Target, a bacterial cupin domain-containing protein: MGRDPESGVEASGSTPESRPTRETRMNERTDDTSERLRPPPAERFSGDIHDFDLSATLSELRREDHPAKDGHRQITIFRRAPVTHILFAFDPEGRLAEHSTAGLVTIHVLEGRLQVQADAVEHDLPAGRMLILSPGVPHDVRAVETSAMLLTVHLQDDDATT

Starting design, a 92-residue minibinder: SLKKFIEKVIELAEEATKKLKKKASKKDQELLEKFLKNTKDKVKKAKSLQEVKNKVEDFLEDIERKVSLSMSDIFAMSKFIVKIDKEYKKNQ

Predicted complex (target, then binder):
Amino acid sequence: MGRDPESGVEASGSTPESRPTRETRMNERTDDTSERLRPPPAERFSGDIHDFDLSATLSELRREDHPAKDGHRQITIFRRAPVTHILFAFDPEGRLAEHSTAGLVTIHVLEGRLQVQADAVEHDLPAGRMLILSPGVPHDVRAVETSAMLLTVHLQDDDATT
Amino acid sequence: SLKKFIEKVIELAEEATKKLKKKASKKDQELLEKFLKNTKDKVKKAKSLQEVKNKVEDFLEDIERKVSLSMSDIFAMSKFIVKIDKEYKKNQ
């Protein structure tokens, strides 16, 4: 086992590679490695205690090899009904559009600056700010610059039924 | 029972996919149908209630990574998983 298992494809220390690389770029392989280190959602959500390194998670999300859609990408870091926590990474001018809402929404700006239009009023949120929206408040999120937020959705009783 | 749970999960996944497709681009509609078909095949072969739930979470992550989502879509996905959780508890 003389090969260096820290080739970055796994945390375990060995990678059985049977093929050189397809198009072999350091950045592309690093992105594949990061994506392969993302455990299945059910494994990430199980258990009673969860300690998240949001900065590390955000860095990994930004390195995924999928393009951002509408200037954002996201990962659900934790879900246990009726609660969902989603980490968003935004490019400048990225948008997350909404026309209606069914639950209580918490927006916690971790990095950069978001403008959130809620109920026809614009809220300017630099990093460190939190906005909480009651169910039924329409909102639309736009990143002024490279930004990140932790979004929490808490569904209401009747919305959780049938 | 596992069979009843699988049948309900497929029904709920079809309903959720239909809602997500309403505002989706043609490209994203095709992705959503592909993910739905793959998930239905996997849940039909599942051997436990927990395995079915795990395949549902994989379905949602595929959508989250590849499909353009609005807040409305995120709520639809959240409602879907809440319904799945309720059905899981009924069939334990």

The binder initially met the target through its third and fourth helices. Helix 3 lay against the target's R38, P41, R44, F45 and R79 and the strand at Q74–T76. Helix 4 covered a largely hydrophobic surface that included the target's I86, F88, L96, V105, L151, V153 and L155. All structures and effects on binding described here were computed rather than measured. In each round, substitutions were made in the parent sequence, the best binder design up to that point.

## Round 1: E57V, S70Y, S78V

Introduced into the binder, E57V, S70Y and S78V greatly compromised predicted affinity. V57 still touched the target's P41 and F45 but could not keep the salt bridge to R79. Y70 hydrogen-bonded to target K69, and V78 moved from target L155 to T84. The binder shifted, and its E64 and M71 lost backbone hydrogen bonds to the target. No single substitution could be blamed.

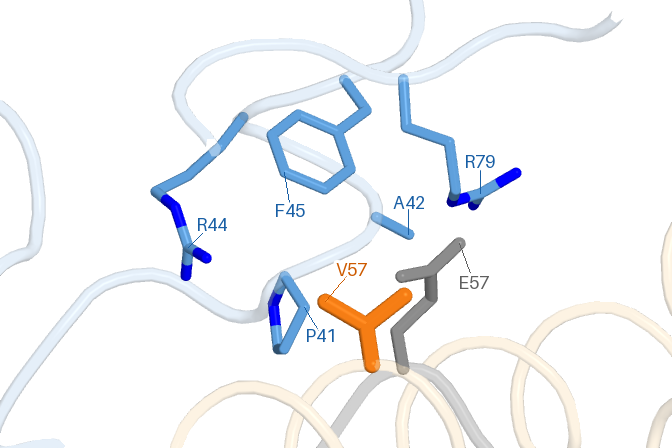
E57V near target P41, F45 and R79, with the old side chain in gray, the new one in orange and target residues in blue. Here and below, any dashes link polar atoms that lie close in one sampled model; only those that persist from model to model count as bonds in the text.

## Round 2: M71F, S78E

Predicted affinity for the M71F/S78E variant stayed about the same. F71 occupied the methionine's site among target L96, H139 and L151, trading E98 for V141. E78 left target L155 to pair with R79 and hydrogen-bond to T84. These gains may have been offset by the lost backbone hydrogen bond between binder E64 and target Q74. The parent sequence was retained.

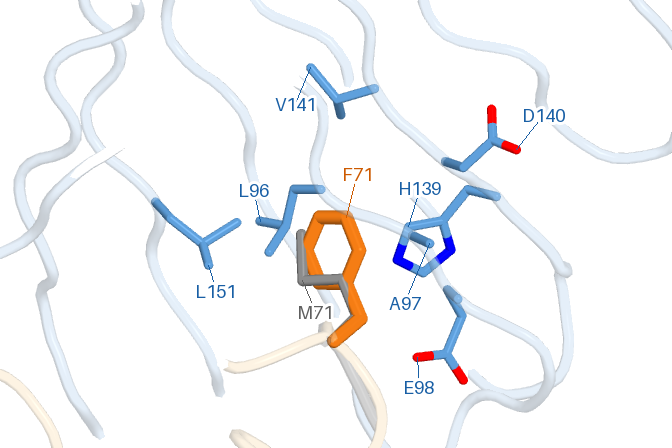
M71F among target L96, H139, V141 and L151.

## Round 3: K23G, R65S

The K23G/R65S variant looked, in the prediction, like neither a better nor a worse binder than the parent sequence. Binder K23 had only grazed the target. Serine at position 65 removed a positive charge near target R38 but also gave up most of the packing against it, changes that may have cancelled. Neither substitution was kept.

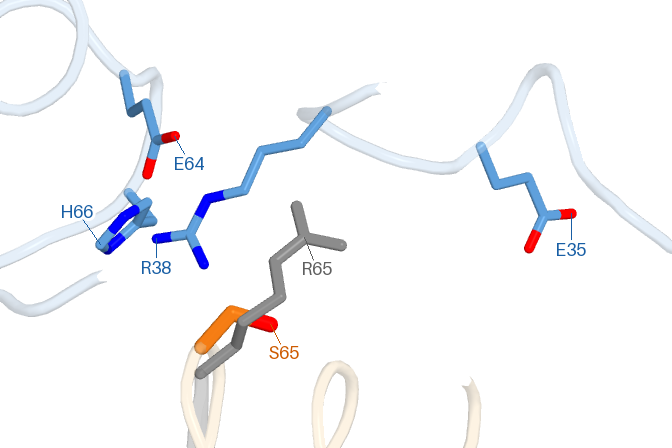
R65S beside target R38 and H66.

## Round 4: K66G, K79G

The binder bearing K66G and K79G was predicted to engage the target more tightly than the parent sequence did. Whereas K66 had scarcely reached target K69, G66 formed a backbone hydrogen bond to it. G79 largely withdrew from target L155, which binder F75 now contacted. Removing lysines may have eased repulsion and made room for a closer fit, although their contributions were not separated. Both glycines were carried forward.

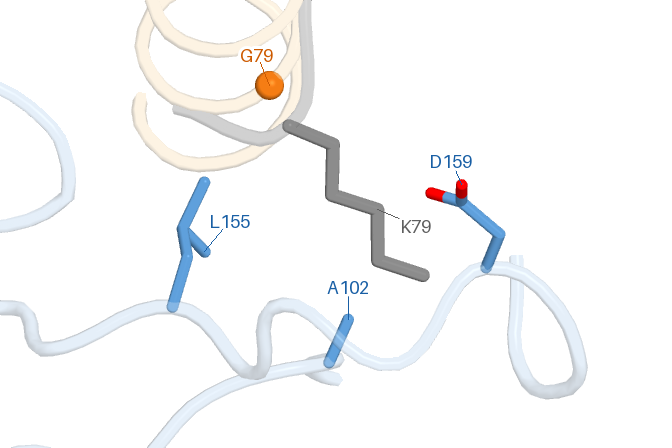
K79G near target L155.

## Round 5: E61Q

Carrying E61Q, the binder was expected to attach far less firmly. E61 had formed salt bridges with the target's R36, R38 and R44. Glutamine stayed against P41 and hydrogen-bonded to R44, but the ion pairs were gone. Because the two side chains are similar in size, this lone substitution pointed to the negative charge as the important feature.

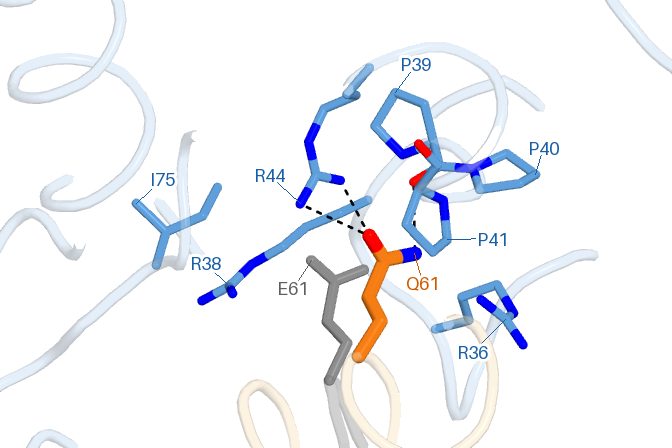
E61Q facing target R36, R38, P41 and R44.

## Round 6: K34H, M71F

Introduced together, K34H and M71F left computed affinity essentially conserved. Binder position 34 lost only a marginal contact with target D31. F71 again reached target V141, but lacked the methionine's contact with E98 and backbone hydrogen bond to A97. The site appeared to accept either hydrophobic side chain, and the parent sequence stood.

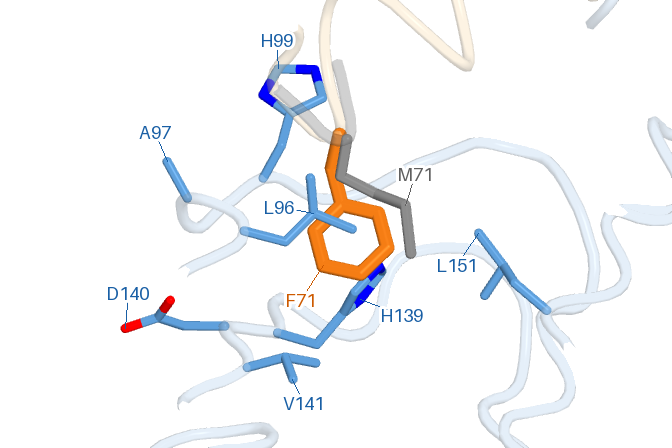
M71F near target L96, A97, H139 and V141.

## Round 7: K23E, E57K, F75V

Predicted affinity for the K23E/E57K/F75V variant went down sharply. The complex could not be modelled reliably, leaving only the old contacts to interpret. Binder K23 had no stable partner, but E57K placed a positive charge where glutamate had paired with target R79. F75V shrank a side chain that had covered target T101, V105, V153 and L155. Either could plausibly have disrupted the interface.

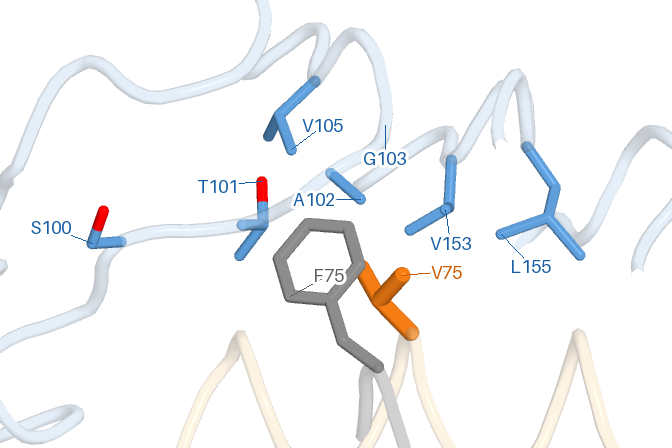
F75V near target T101, V105, V153 and L155.

## Round 8: K23R, E61Q, F75M

The K23R/E61Q/F75M variant looked like a much worse binder than the parent sequence in the prediction. R23 stayed clear of the target, and Q61 again offered hydrogen bonds in place of salt bridges. M75 retained target T101 and V153 but lost G103, V105 and L155. Since E61Q alone had produced a large drop, any cost of the methionine remained uncertain.

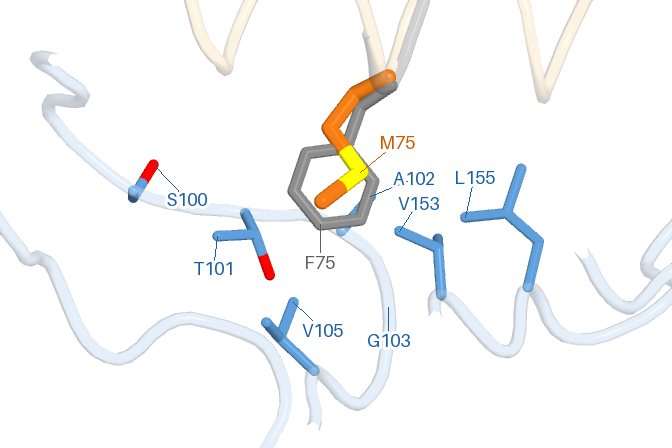
F75M near target T101, G103, V105 and V153.

## Round 9: E57R, E64A, I74A

The binder bearing E57R, E64A and I74A was predicted to engage the target far less tightly, and no dependable binding arrangement emerged. In the parent sequence, E57 had paired with target R79, while E64 had paired with R38 and hydrogen-bonded to Q74 and T76. Binder I74 had rested on target I86, F88 and L96. Charge reversal and the loss of polar and hydrophobic anchors probably contributed, in unknown proportions.

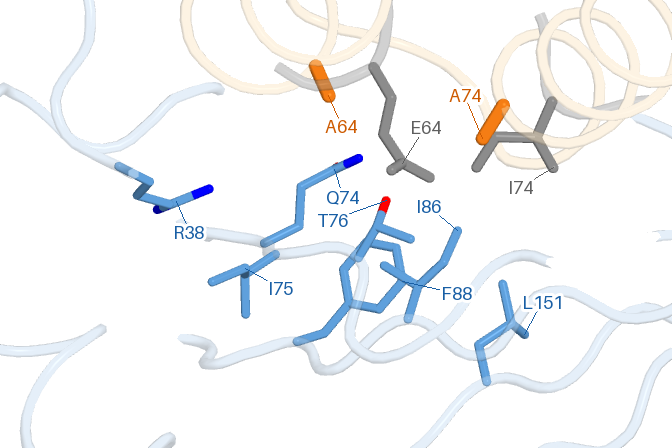
E64A and I74A near target R38, Q74, T76, I86 and F88.

## Round 10: R65I

Carrying R65I, the binder was expected to attach much more firmly. Isoleucine touched the same target residues as arginine had, L37, R38 and H66, so new partners did not explain the gain. It probably supplied hydrophobic packing without placing a positive charge beside R38. That reading fitted round 3, where serine removed the charge but packed little and brought no evident benefit. R65I joined the parent sequence.

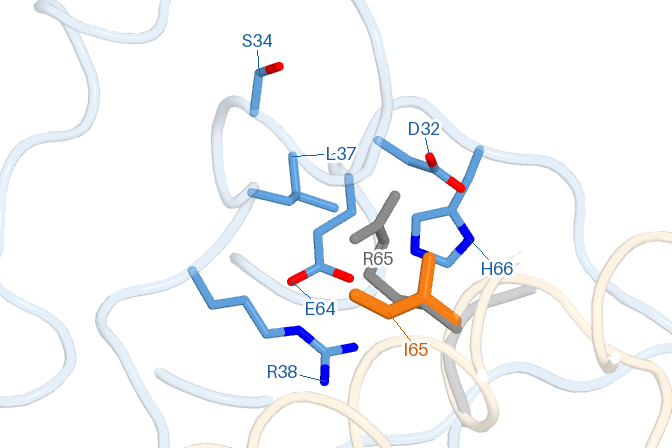
R65I against target L37, R38 and H66.

## Round 11: S70N, M71F, I81A

Introduced into the binder, S70N, M71F and I81A improved predicted affinity. N70 settled against target A97, which serine had only brushed. F71 kept the methionine's contacts and added target A97 and V141 to its packing, while A81 largely released target R79. Binder L69 also gained a backbone hydrogen bond to target H72. Earlier M71F variants had been neutral, so the gain could be assigned only to the combination. All three were carried forward.

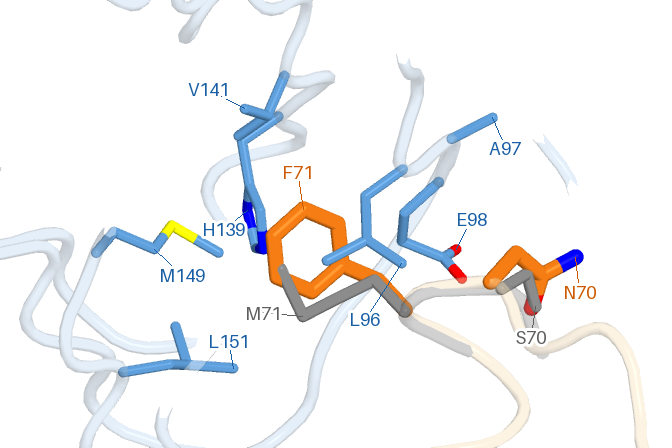
M71F and S70N near target L96, A97, H139 and V141.

## Round 12: S78Y

Predicted affinity for the S78Y variant went down. Serine had touched only target L155, whereas tyrosine also reached P82–T84 and V153 and made backbone hydrogen bonds there. However, binder L69, F75 and V82 lost contacts with target H72, H139 and P82, respectively. The bulky ring may have unseated its neighbours, outweighing its own interactions.

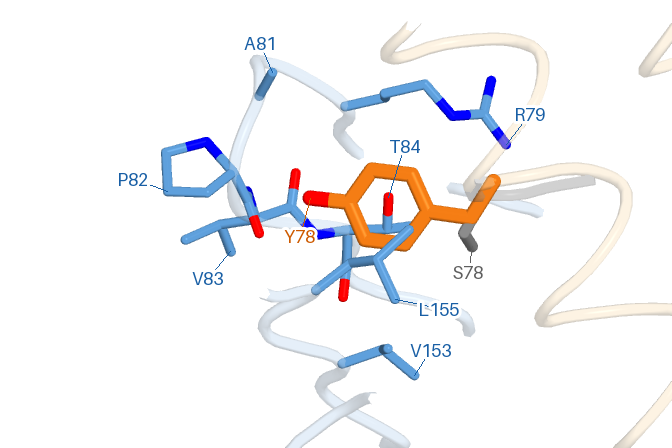
S78Y among target P82, V83, T84, V153 and L155.

## Round 13: L60F, E61Y, I74V

As modelled, the L60F/E61Y/I74V variant looked like a far worse binder than the parent sequence. F60 gained contact with target R79, and V74 exchanged target F88 and L96 for I86. Y61 lay against target R38 but formed no salt bridges. Given round 5, the missing charge was a likely cause, though it was not isolated here.

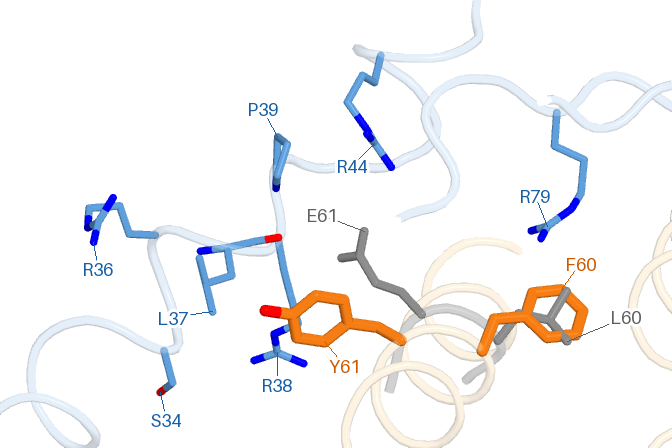
E61Y and L60F near target R36, R38, R44 and R79.

## Round 14: K86T

The binder bearing K86T was predicted to engage the target about as tightly as the parent sequence did. Lysine had made only a glancing contact with target D157, and threonine had no persistent partner. Position 86 therefore seemed peripheral, and the substitution was not adopted.

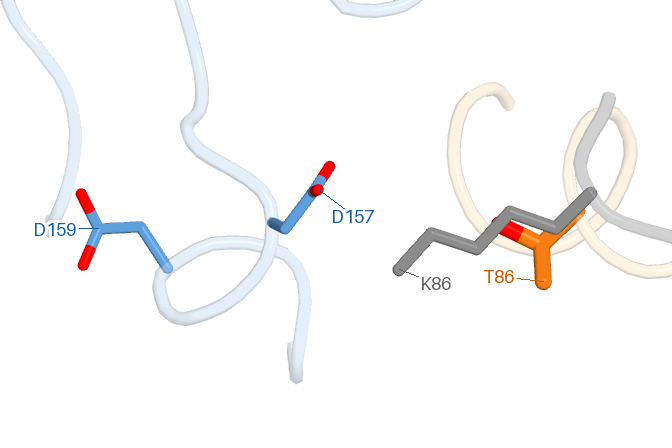
K86T near target D157 and D159.

## Round 15: E61S, D62N

Carrying E61S and D62N, the binder was expected to attach much less firmly. S61 hardly reached the target's R38 and P41, and the glutamate's salt bridges disappeared. N62 likewise lost the aspartate's pairing with target R36. The result again suggested that this arginine-rich patch needed acidic partners, without establishing a separate role for D62.

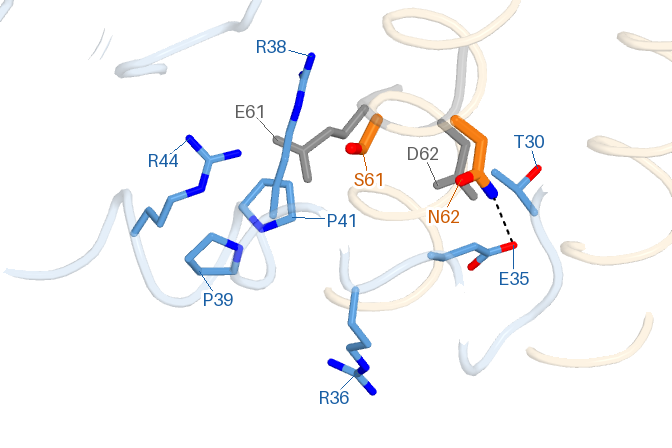
E61S and D62N facing target R36, R38 and R44.

## Round 16: E64R, F75Y

Introduced into the binder, E64R and F75Y compromised predicted affinity. R64 still hydrogen-bonded to target Q74 and T76 but lost the salt bridge to R38. Y75 kept the phenylalanine's packing and added a hydrogen bond to target H139. The binder shifted, and its N70 and F71 lost interactions with target A97. Charge reversal was a plausible cause, but the added hydroxyl could not be excluded.

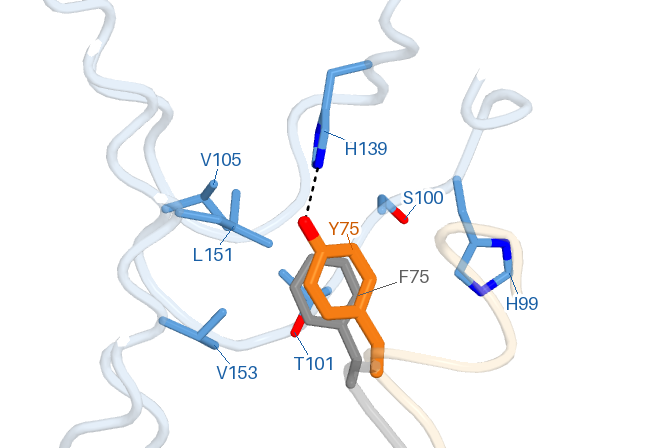
F75Y among target T101, V105, H139 and V153.

## Final design

The best design was that of round 11, which carried R65I, K66G, S70N, M71F, K79G and I81A. Its interface was modelled with confidence, and it was predicted to bind far better than the starting design.

Final sequence: SLKKFIEKVIELAEEATKKLKKKASKKDQELLEKFLKNTKDKVKKAKSLQEVKNKVEDFLEDIEIGVSLNFSDIFAMSGFAVKIDKEYKKNQ

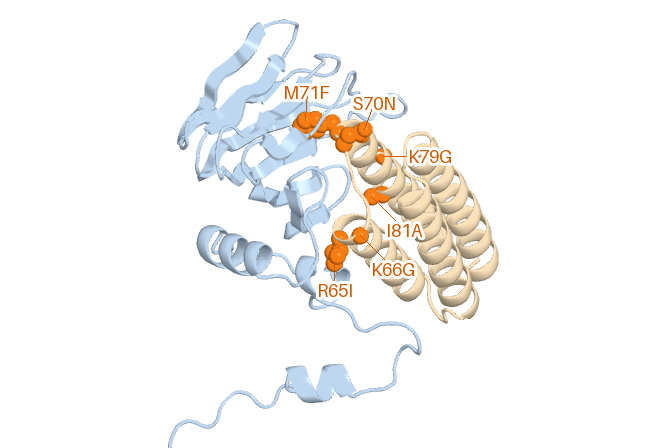
The final complex, with the target in pale blue, the binder in pale orange and side chains that differ from the start as orange spheres.

## What the predictions favored

On binder helix 3, the predictions favored glutamate at position 61, facing target R36, R38 and R44, and a hydrophobic isoleucine at position 65, against target L37, R38 and H66. Single substitutions supported both preferences. Combined substitutions also argued, less directly, for keeping binder E57 opposite target R79 and binder E64 at the target's Q74–T76 strand.

On helix 4, the favored design covered the target's nonpolar surface with F71, I74 and F75, although methionine also served at position 71. Glycines at binder positions 66 and 79 helped as a pair, while position 86 tolerated threonine. The changes to avoid were removing the charge at 61, placing basic residues opposite the target's arginines, crowding position 78 with tyrosine and, more tentatively, shrinking the hydrophobic side chains at 74 and 75.